# Shaping a nanobody against ribosome-binding factor A

The target is ribosome-binding factor A from a bacterium of the Terrabacteria group, a protein that helps the small ribosomal subunit mature.

Target sequence: MKPKQAEIAVARTLTAAIAELKDPRVPLIVTVERVQISPDLTQAKVFVSSLGEVAPLLEALQHARGHLQREVARALNLRRTPVLEFLEAGQSPFA

Starting nanobody: EVQLVESGGGTVQPGGSLRLSCEVSGTFISILALGWDRQAPGKQRELVATIDSDDNTNYADSVKGRFAISRDKDKNTVYLEMNNLKPEDTAVYYCDVFYRDLRTGAYQISWGQGTQVTVSS

Computed backbone of the complex, before any changes:
């Protein structure tokens, strides 16, 4: 599977799965803005944004990481789950 | 705004076939993938098949070799040909569109209203 193809599949899976999380720390509006997957498909950086506080969102995503990684592995039909890293999107390093 | 219109569901006997269709429309979107999901009573929604803009396909293991996803590039229409249907395929089938919103740059996913597929003897 090519990295671009895997990136689209990961982004699709996470966009859907995050929208269905029940954790109260997940605000009503959460956006997956970008996914960067490693060439060997073992790691993925997931950039998210929210109209609310980002820190509680990132904590909720970290708590759900195992579930989200299993959803990604199932969607890509992978034997090994890519390790997900959740990051704040936008201008955080430079703003 | 994105609209999805599904059709083609129904009731069939085991071993039968159905073809689902879904027409996708919307403005200011860049479609990245189209797909089909299903949800049976008391179960979580599961991904059945996807097709991306380069026509790469992916299938759930439970439907491989029996279902085929395809699309019409000119009409933004996605199809699911379902063959050798089994009672466990009974579910509401939803088409989905995964796209980039050109106004915000964000990934978005939308589902249709669903169409019932029932496989019973």
């Amino acid at each position: 599977m090519k990295p671009k193809q895997a990136e689209i599949a990961v982004a699709r899976t996470l966009t859907a799965a995050i929208a269905e999380l029940k954790d109260p720390r997940v605000p009503l509006i959460v956006t997956v803005e970008r996914v960067q997957i490693s060439p060997d498909l073992t790691q993925a950086k997931v950039f998210v944004s929210s109209l609310g506080e980002v820190a509680p969102l990132l904590e909720a995503l970290q708590h759900a990481r195992g579930h989200l990684q299993r959803e990604v592995a199932r969607a890509l039909n992978l034997r090994r789950t890519p390790v997900l890293e959740f990051l704040e999107a936008g201008q955080s390093p430079f703003a | 705004e994105v609209q999805l219109v599904e059709s083609g569901g129904g009731t069939v006997q085991p071993g039968g076939s159905l073809r689902l269709s879904c027409e996708v429309s919307g403005t200011f979107i860049s479609i990245l993938a189209l797909g089909w999901d299903r949800q049976a009573p008391g179960k979580q929604r599961e991904l059945v098949a996807t097709i991306d803009s380069d026509d790469n396909t992916n299938y759930a293991d439970s439907v491989k070799g029996r279902f085929a996803i395809s699309r019409d590039k000119d009409k933004n229409t996605v199809y699911l040909e379902m063959n050798n249907l089994k009672p466990e395929d009974t579910a509401v089938y939803y088409c989905d569109v995964f796209y980039r919103d050109l106004r915000t740059g964000a990934y978005q996913i939308s589902w249709g209203q669903g169409t019932q597929v029932t496989v019973s003897s």

Numbering runs sequentially along each chain, without an antibody scheme. The site on the target comprises a helical face from Lys4 to Ala16, a strand from Thr31 to Val35, and a second helical patch around Ala75, next to the loop residue Asn77. All structures and effects on binding described here are computed rather than measured.

## CDR3 and the target's helices and strand

The starting nanobody is the current lead. Trial 1 changes its aspartate 96 to isoleucine and phenylalanine 98 to tyrosine, both in CDR3. Asp96 forms a salt bridge with target Arg12, while Phe98 lies against target Ile8, Ala11 and Arg12. The variant is predicted to engage the target far less strongly than the current lead. No reliable pose emerges. Losing the charge pair or burying a hydroxyl could each be costly, and the trial cannot separate them.

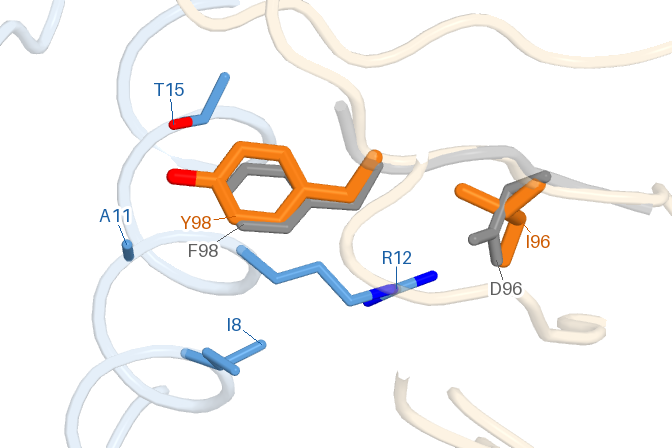
Aspartate 96 to isoleucine and phenylalanine 98 to tyrosine, overlaid on the earlier pose, with old side chains gray, new ones orange, and target Ile8, Ala11, Arg12 and Thr15 blue. Each close-up shows one of several predicted models, with close polar atoms joined by dashes; only those that persist from model to model count as bonds in the text.

For trial 2, consider phenylalanine 98 to tryptophan alone, enlarging the ring on that same helical patch. Relative to the current lead, predicted affinity is sharply lowered. The binder cannot be placed with confidence, and the indole may simply be too large.

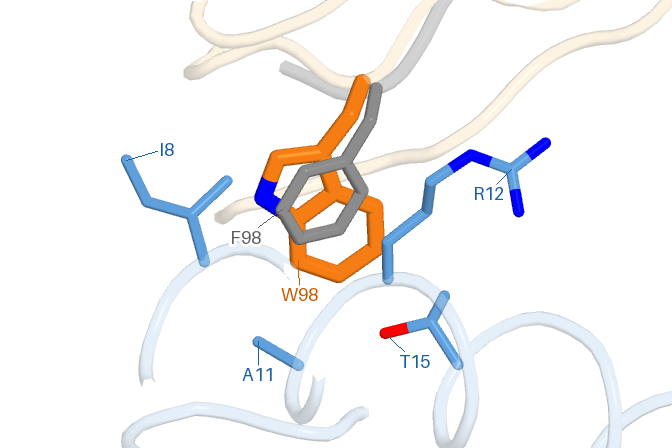
Phenylalanine 98 to tryptophan, overlaid on the earlier pose beside target Ile8, Ala11, Arg12 and Thr15.

Trial 3 changes alanine 106 to arginine, where the binder's methyl group rests on target Thr31. This mutation reduces predicted binding. Arg106 keeps that contact and hydrogen-bonds to Thr31, while binder Leu47 and Tyr59 pick up target Ala75 and Asn77, respectively. However, binder Tyr107 loses its packing and backbone hydrogen bond with target Val32. That strand pairing probably matters more than the gains.

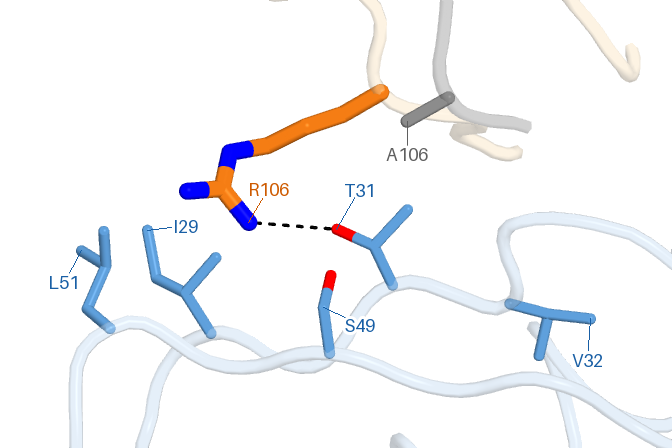
Alanine 106 to arginine, near target Ile29, Thr31 and Val32.

Trial 4 changes phenylalanine 98 to glutamine, replacing the ring over target Ile8, Ala11 and Arg12. The prediction is a much worse binder. Its pose is uncertain, but a flexible amide is presumably a poor cover for these nonpolar side chains and the arginine's aliphatic stem.

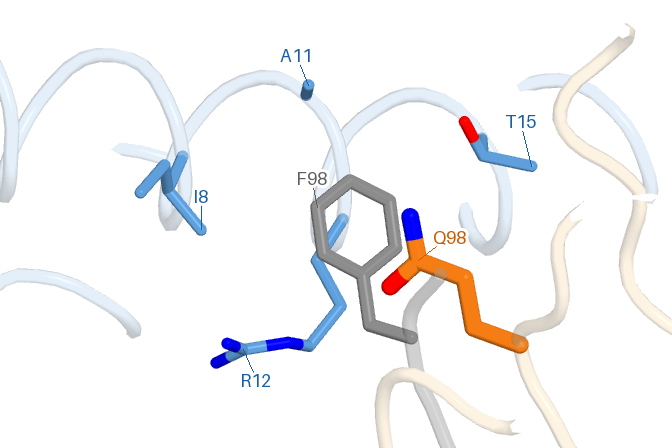
Phenylalanine 98 to glutamine, with target Ile8, Ala11, Arg12 and Thr15.

## The CDR loops across the site

Trial 5 changes asparagine 58 to tryptophan in CDR2, where the amide hydrogen-bonds to the backbone of target Ala75. The variant is expected to engage the target far less strongly than the current lead. It has no dependable pose; the lost hydrogen bond and the added bulk are both plausible causes.

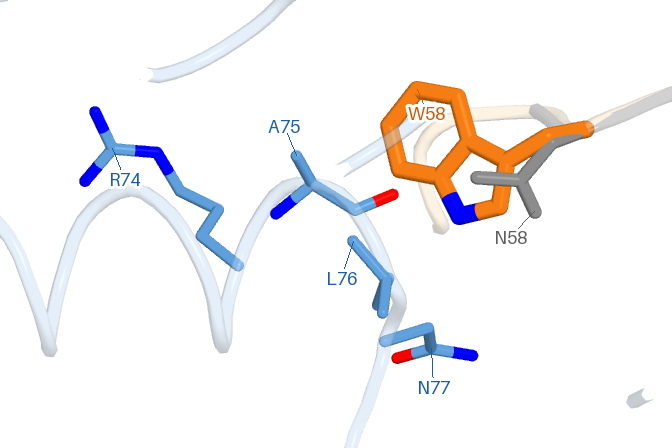
Asparagine 58 to tryptophan, overlaid on the earlier pose beside target Arg74, Ala75, Leu76 and Asn77.

For trial 6, take leucine 32 to threonine together with phenylalanine 98 to methionine. Leu32, in CDR1, only grazes target Ile8, part of the patch that Phe98 covers. Computed affinity falls far below that of the current lead, and the new contacts are unresolved. Methionine may lack the flat surface needed here, although the threonine could also be responsible.

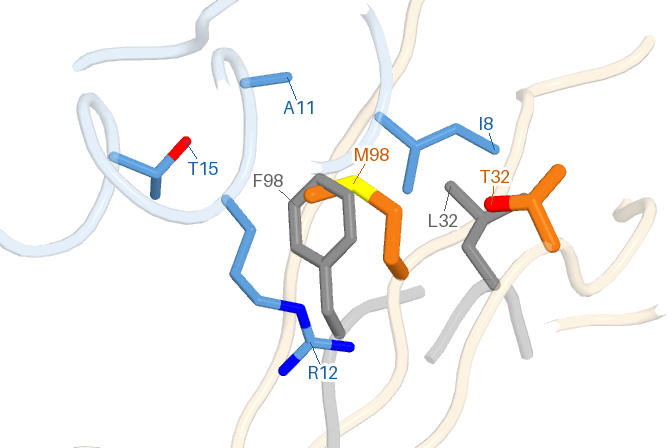
Leucine 32 to threonine and phenylalanine 98 to methionine, with target Ile8, Ala11, Arg12 and Thr15.

Trial 7 changes threonine 57 to leucine and tyrosine 107 to phenylalanine. Thr57 makes no lasting contact, whereas Tyr107 lies across target Ala11, Val32, Glu33 and Arg34 and pairs with the Val32 backbone. Together the mutations boost predicted binding, and both enter the current lead. Phe107 preserves the tyrosine's contacts, Leu57 brushes target Gln5, and binder Asp52 now meets target Ile8. The hydroxyl appears dispensable, but neither mutation can claim the gain alone.

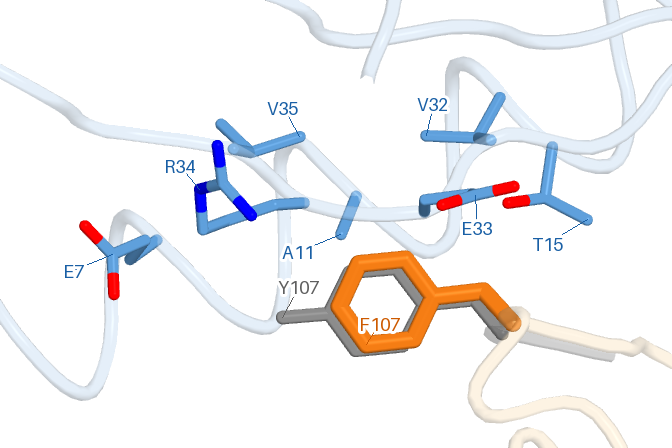
Tyrosine 107 to phenylalanine, with target Ala11 and the strand from Val32 to Val35.

Trial 8 tests phenylalanine 98 to tryptophan in this new background, where the ring touches target Thr15 as well as Ile8, Ala11 and Arg12. The result is probably a much worse binder, according to the prediction. Again no convincing pose appears, consistent with limited room against the helix.

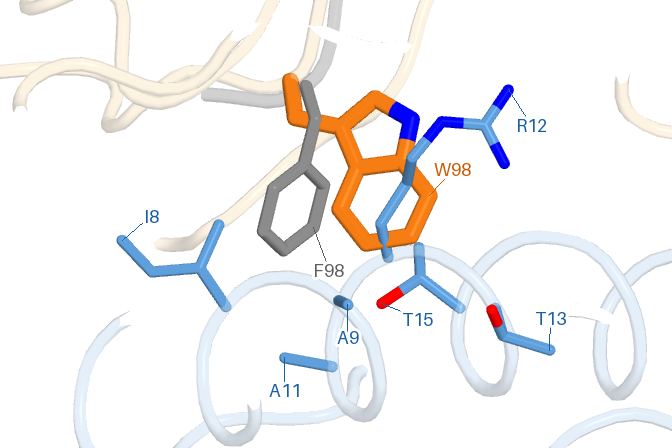
Phenylalanine 98 to tryptophan, overlaid on the earlier pose near target Ile8, Ala11, Arg12 and Thr15.

## Along the N-terminal helix

Trial 9 changes aspartate 54 to leucine in CDR2, where the carboxylate forms a salt bridge with target Lys4. The variant is predicted to engage the target more strongly than the current lead, and takes its place. Leu54 now rests against Lys4. An exposed salt bridge often earns little because water competes for both charges, so covering the lysine's methylene chain may be the better bargain.

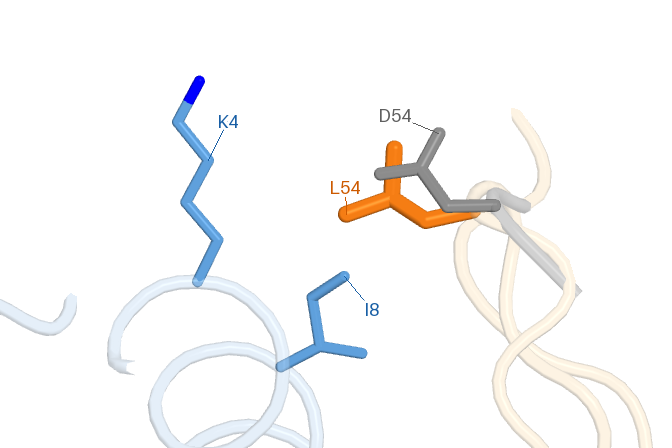
Aspartate 54 to leucine, with target Lys4 and Ile8.

In trial 10, consider serine 53 to phenylalanine, at a binder position that just reaches target Ile8. Modelled affinity is lowered relative to the current lead. Phe53 does settle against Ile8, so the contacts do not explain the loss.

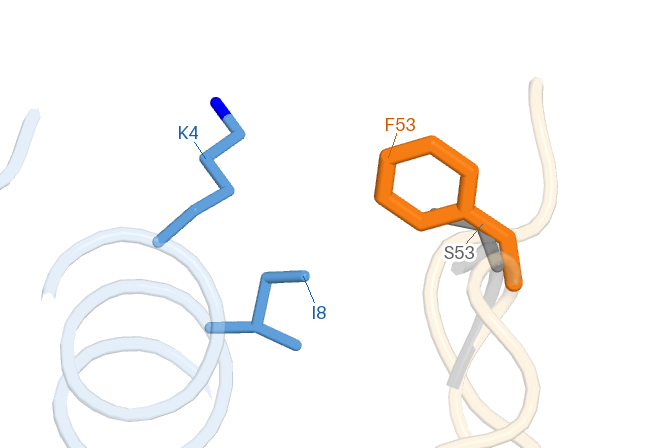
Serine 53 to phenylalanine, with target Lys4 and Ile8.

Trial 11 changes phenylalanine 98 to tryptophan with Leu54 in place, the original ring still covering target Ile8, Ala11, Arg12 and Thr15. The mutation greatly reduces predicted binding and leaves the pose undefined. The CDR2 change apparently does nothing to accommodate a larger ring.

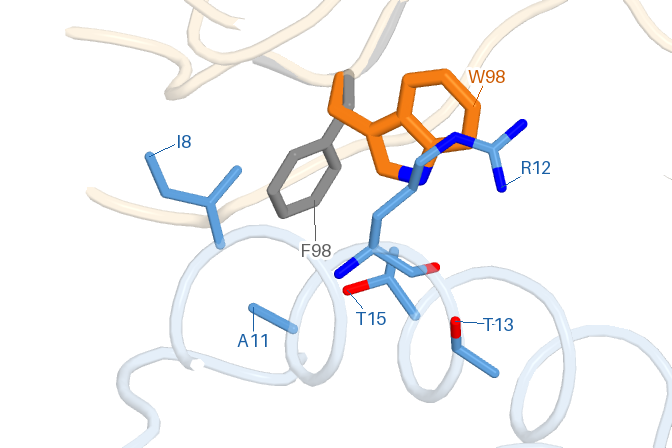
Phenylalanine 98 to tryptophan, overlaid on the earlier pose against target Ile8, Ala11, Arg12, Thr13 and Thr15.

Trial 12 changes alanine 33 to tryptophan in CDR1, where the methyl group lightly touches target Ile8. This is predicted to be a far worse binder. There is no trustworthy pose to inspect, but so large a side chain could hold the helix away from the nanobody.

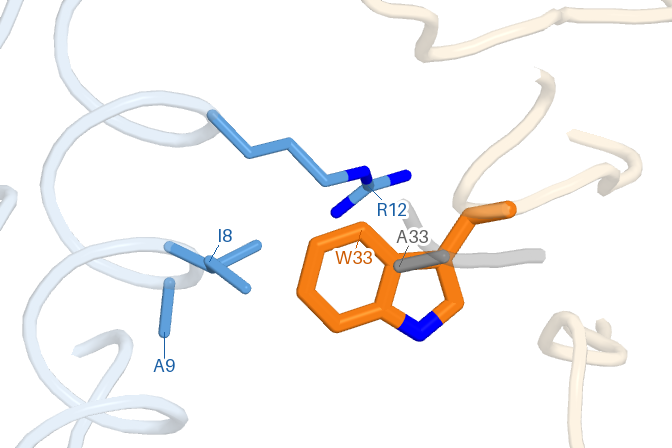
Alanine 33 to tryptophan, with target Ile8, Ala9 and Arg12.

## Between the strand edge and the helix

Trial 13 changes alanine 106 to glycine, removing the methyl group that sits on target Thr31. The variant is computed to engage the target more strongly than the current lead, and is carried forward. Gly106 only skims target Thr31, Val32 and Glu33. Given the arginine result, a small, flexible residue here may let the neighboring binder backbone pair more comfortably with the strand.

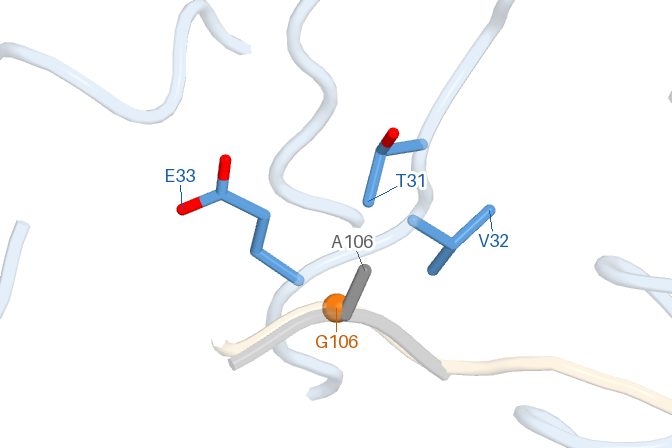
Alanine 106 to glycine, with target Thr31, Val32 and Glu33.

For trial 14, consider phenylalanine 98 to leucine with phenylalanine 107 to tyrosine. Phe98 covers the target helix at Ile8, Ala11, Arg12 and Thr15, and Phe107 spans target Ala11 and the strand. Predicted affinity is greatly lowered. Leu98 loses Thr15 but keeps the rest, while Tyr107 retains the ring's contacts and adds a hydrogen bond to target Glu7. Poorer coverage of the helix is a reasonable suspect, though the two mutations are not tested apart.

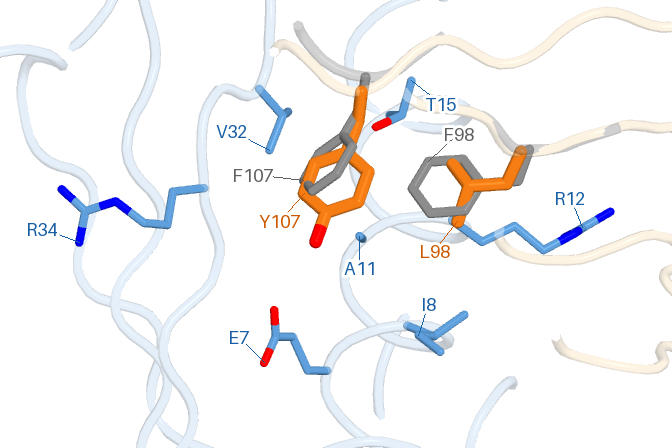
Phenylalanine 98 to leucine and phenylalanine 107 to tyrosine, near target Glu7, Ile8, Arg12, Thr15 and Val32.

Trial 15 combines phenylalanine 98 to tryptophan, over the same helical patch, with arginine 100 to lysine. Binder Arg100 hydrogen-bonds to the backbone of target Glu33. The pair sharply reduces modelled binding, with no reliable placement of the binder. Tryptophan alone has done as much in earlier backgrounds, so this says little about lysine.

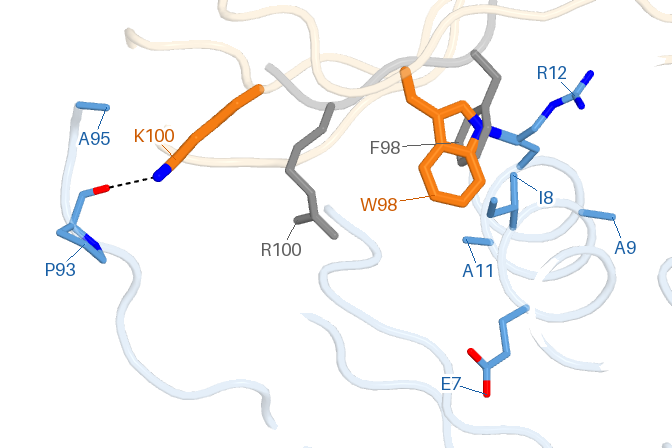
Phenylalanine 98 to tryptophan and arginine 100 to lysine, near target Glu7, Ile8, Ala11 and Arg12.

Trial 16 changes asparagine 56 to leucine and phenylalanine 107 to aspartate. Asn56 leans on target Gln5, and Phe107 lies between target Ala11 and the strand from Val32 to Arg34. The expectation is a much worse binder than the current lead. The pose is unresolved. A short, charged side chain probably cannot replace the ring's packing, but Leu56 may contribute too.

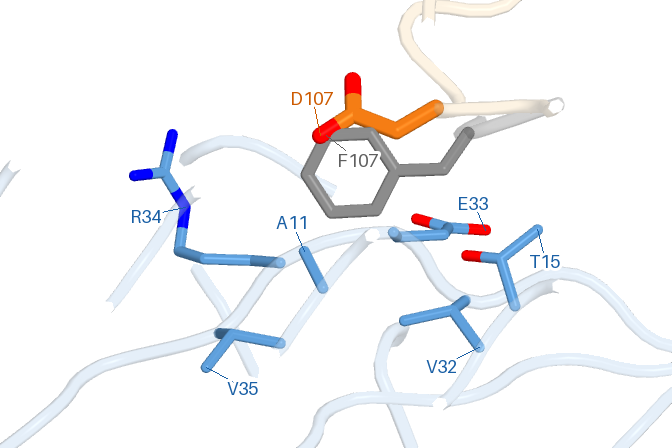
Phenylalanine 107 to aspartate, overlaid on the earlier pose near target Ala11, Val32, Glu33 and Arg34.

Trial 17 changes arginine 100 to glycine, removing the side chain that reaches the backbone of target Glu33. The variant is predicted to engage the target far less strongly than the current lead. No clear pose results. Losing the hydrogen bond, loosening CDR3, or both could account for this.

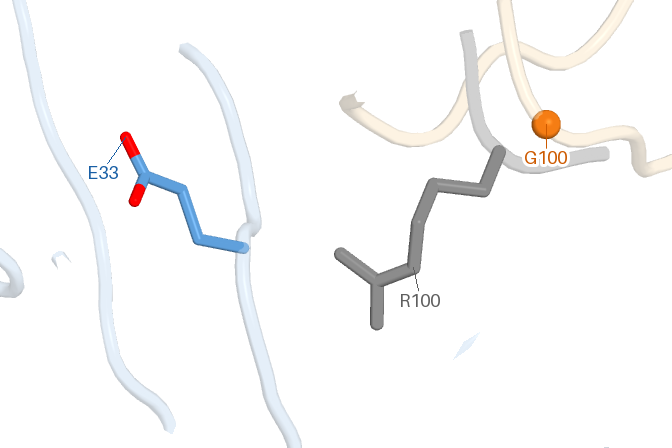
Arginine 100 to glycine, overlaid on the earlier pose beside target Glu33.

## The whole interface

The best design comes from trial 13. It carries threonine 57 to leucine, tyrosine 107 to phenylalanine, aspartate 54 to leucine and alanine 106 to glycine. Its interface is confidently modelled, and its predicted binding is far better than that of the starting nanobody.

Final sequence: EVQLVESGGGTVQPGGSLRLSCEVSGTFISILALGWDRQAPGKQRELVATIDSLDNLNYADSVKGRFAISRDKDKNTVYLEMNNLKPEDTAVYYCDVFYRDLRTGGFQISWGQGTQVTVSS

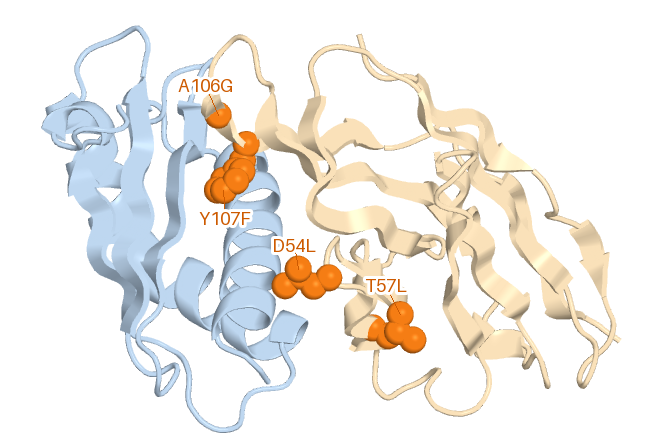
The final complex, with the target pale blue, the binder pale orange, and side chains that differ from the start as orange spheres.

The predictions favor a binder whose CDR3 holds both helix and strand. Against the helix they favor phenylalanine at binder position 98: tryptophan and glutamine each fare badly, as do tyrosine, methionine and leucine, though these appear only alongside other mutations. Around that ring, binder Asp37 and Asp96 balance the charge of target Arg12, and binder Ile109 and Trp111 cover the helix near target Ala16. Those supporting roles rest on the modelled contacts, since none of these residues is mutated alone.

At the strand, the favored binder has glycine at 106, an aromatic ring at 107 with its backbone paired to target Val32, and arginine at 100 to reach the backbone of target Glu33. In CDR2, it has leucine at 54 against target Lys4 and keeps asparagine at 58 for the backbone of target Ala75.

The predictions argue against the bulky replacements tried at binder positions 33, 53, 58 and 106, and against gaining contacts at the expense of the strand pairing. They favor a close fit that preserves the central rings and the hydrogen bonds to the target's backbone.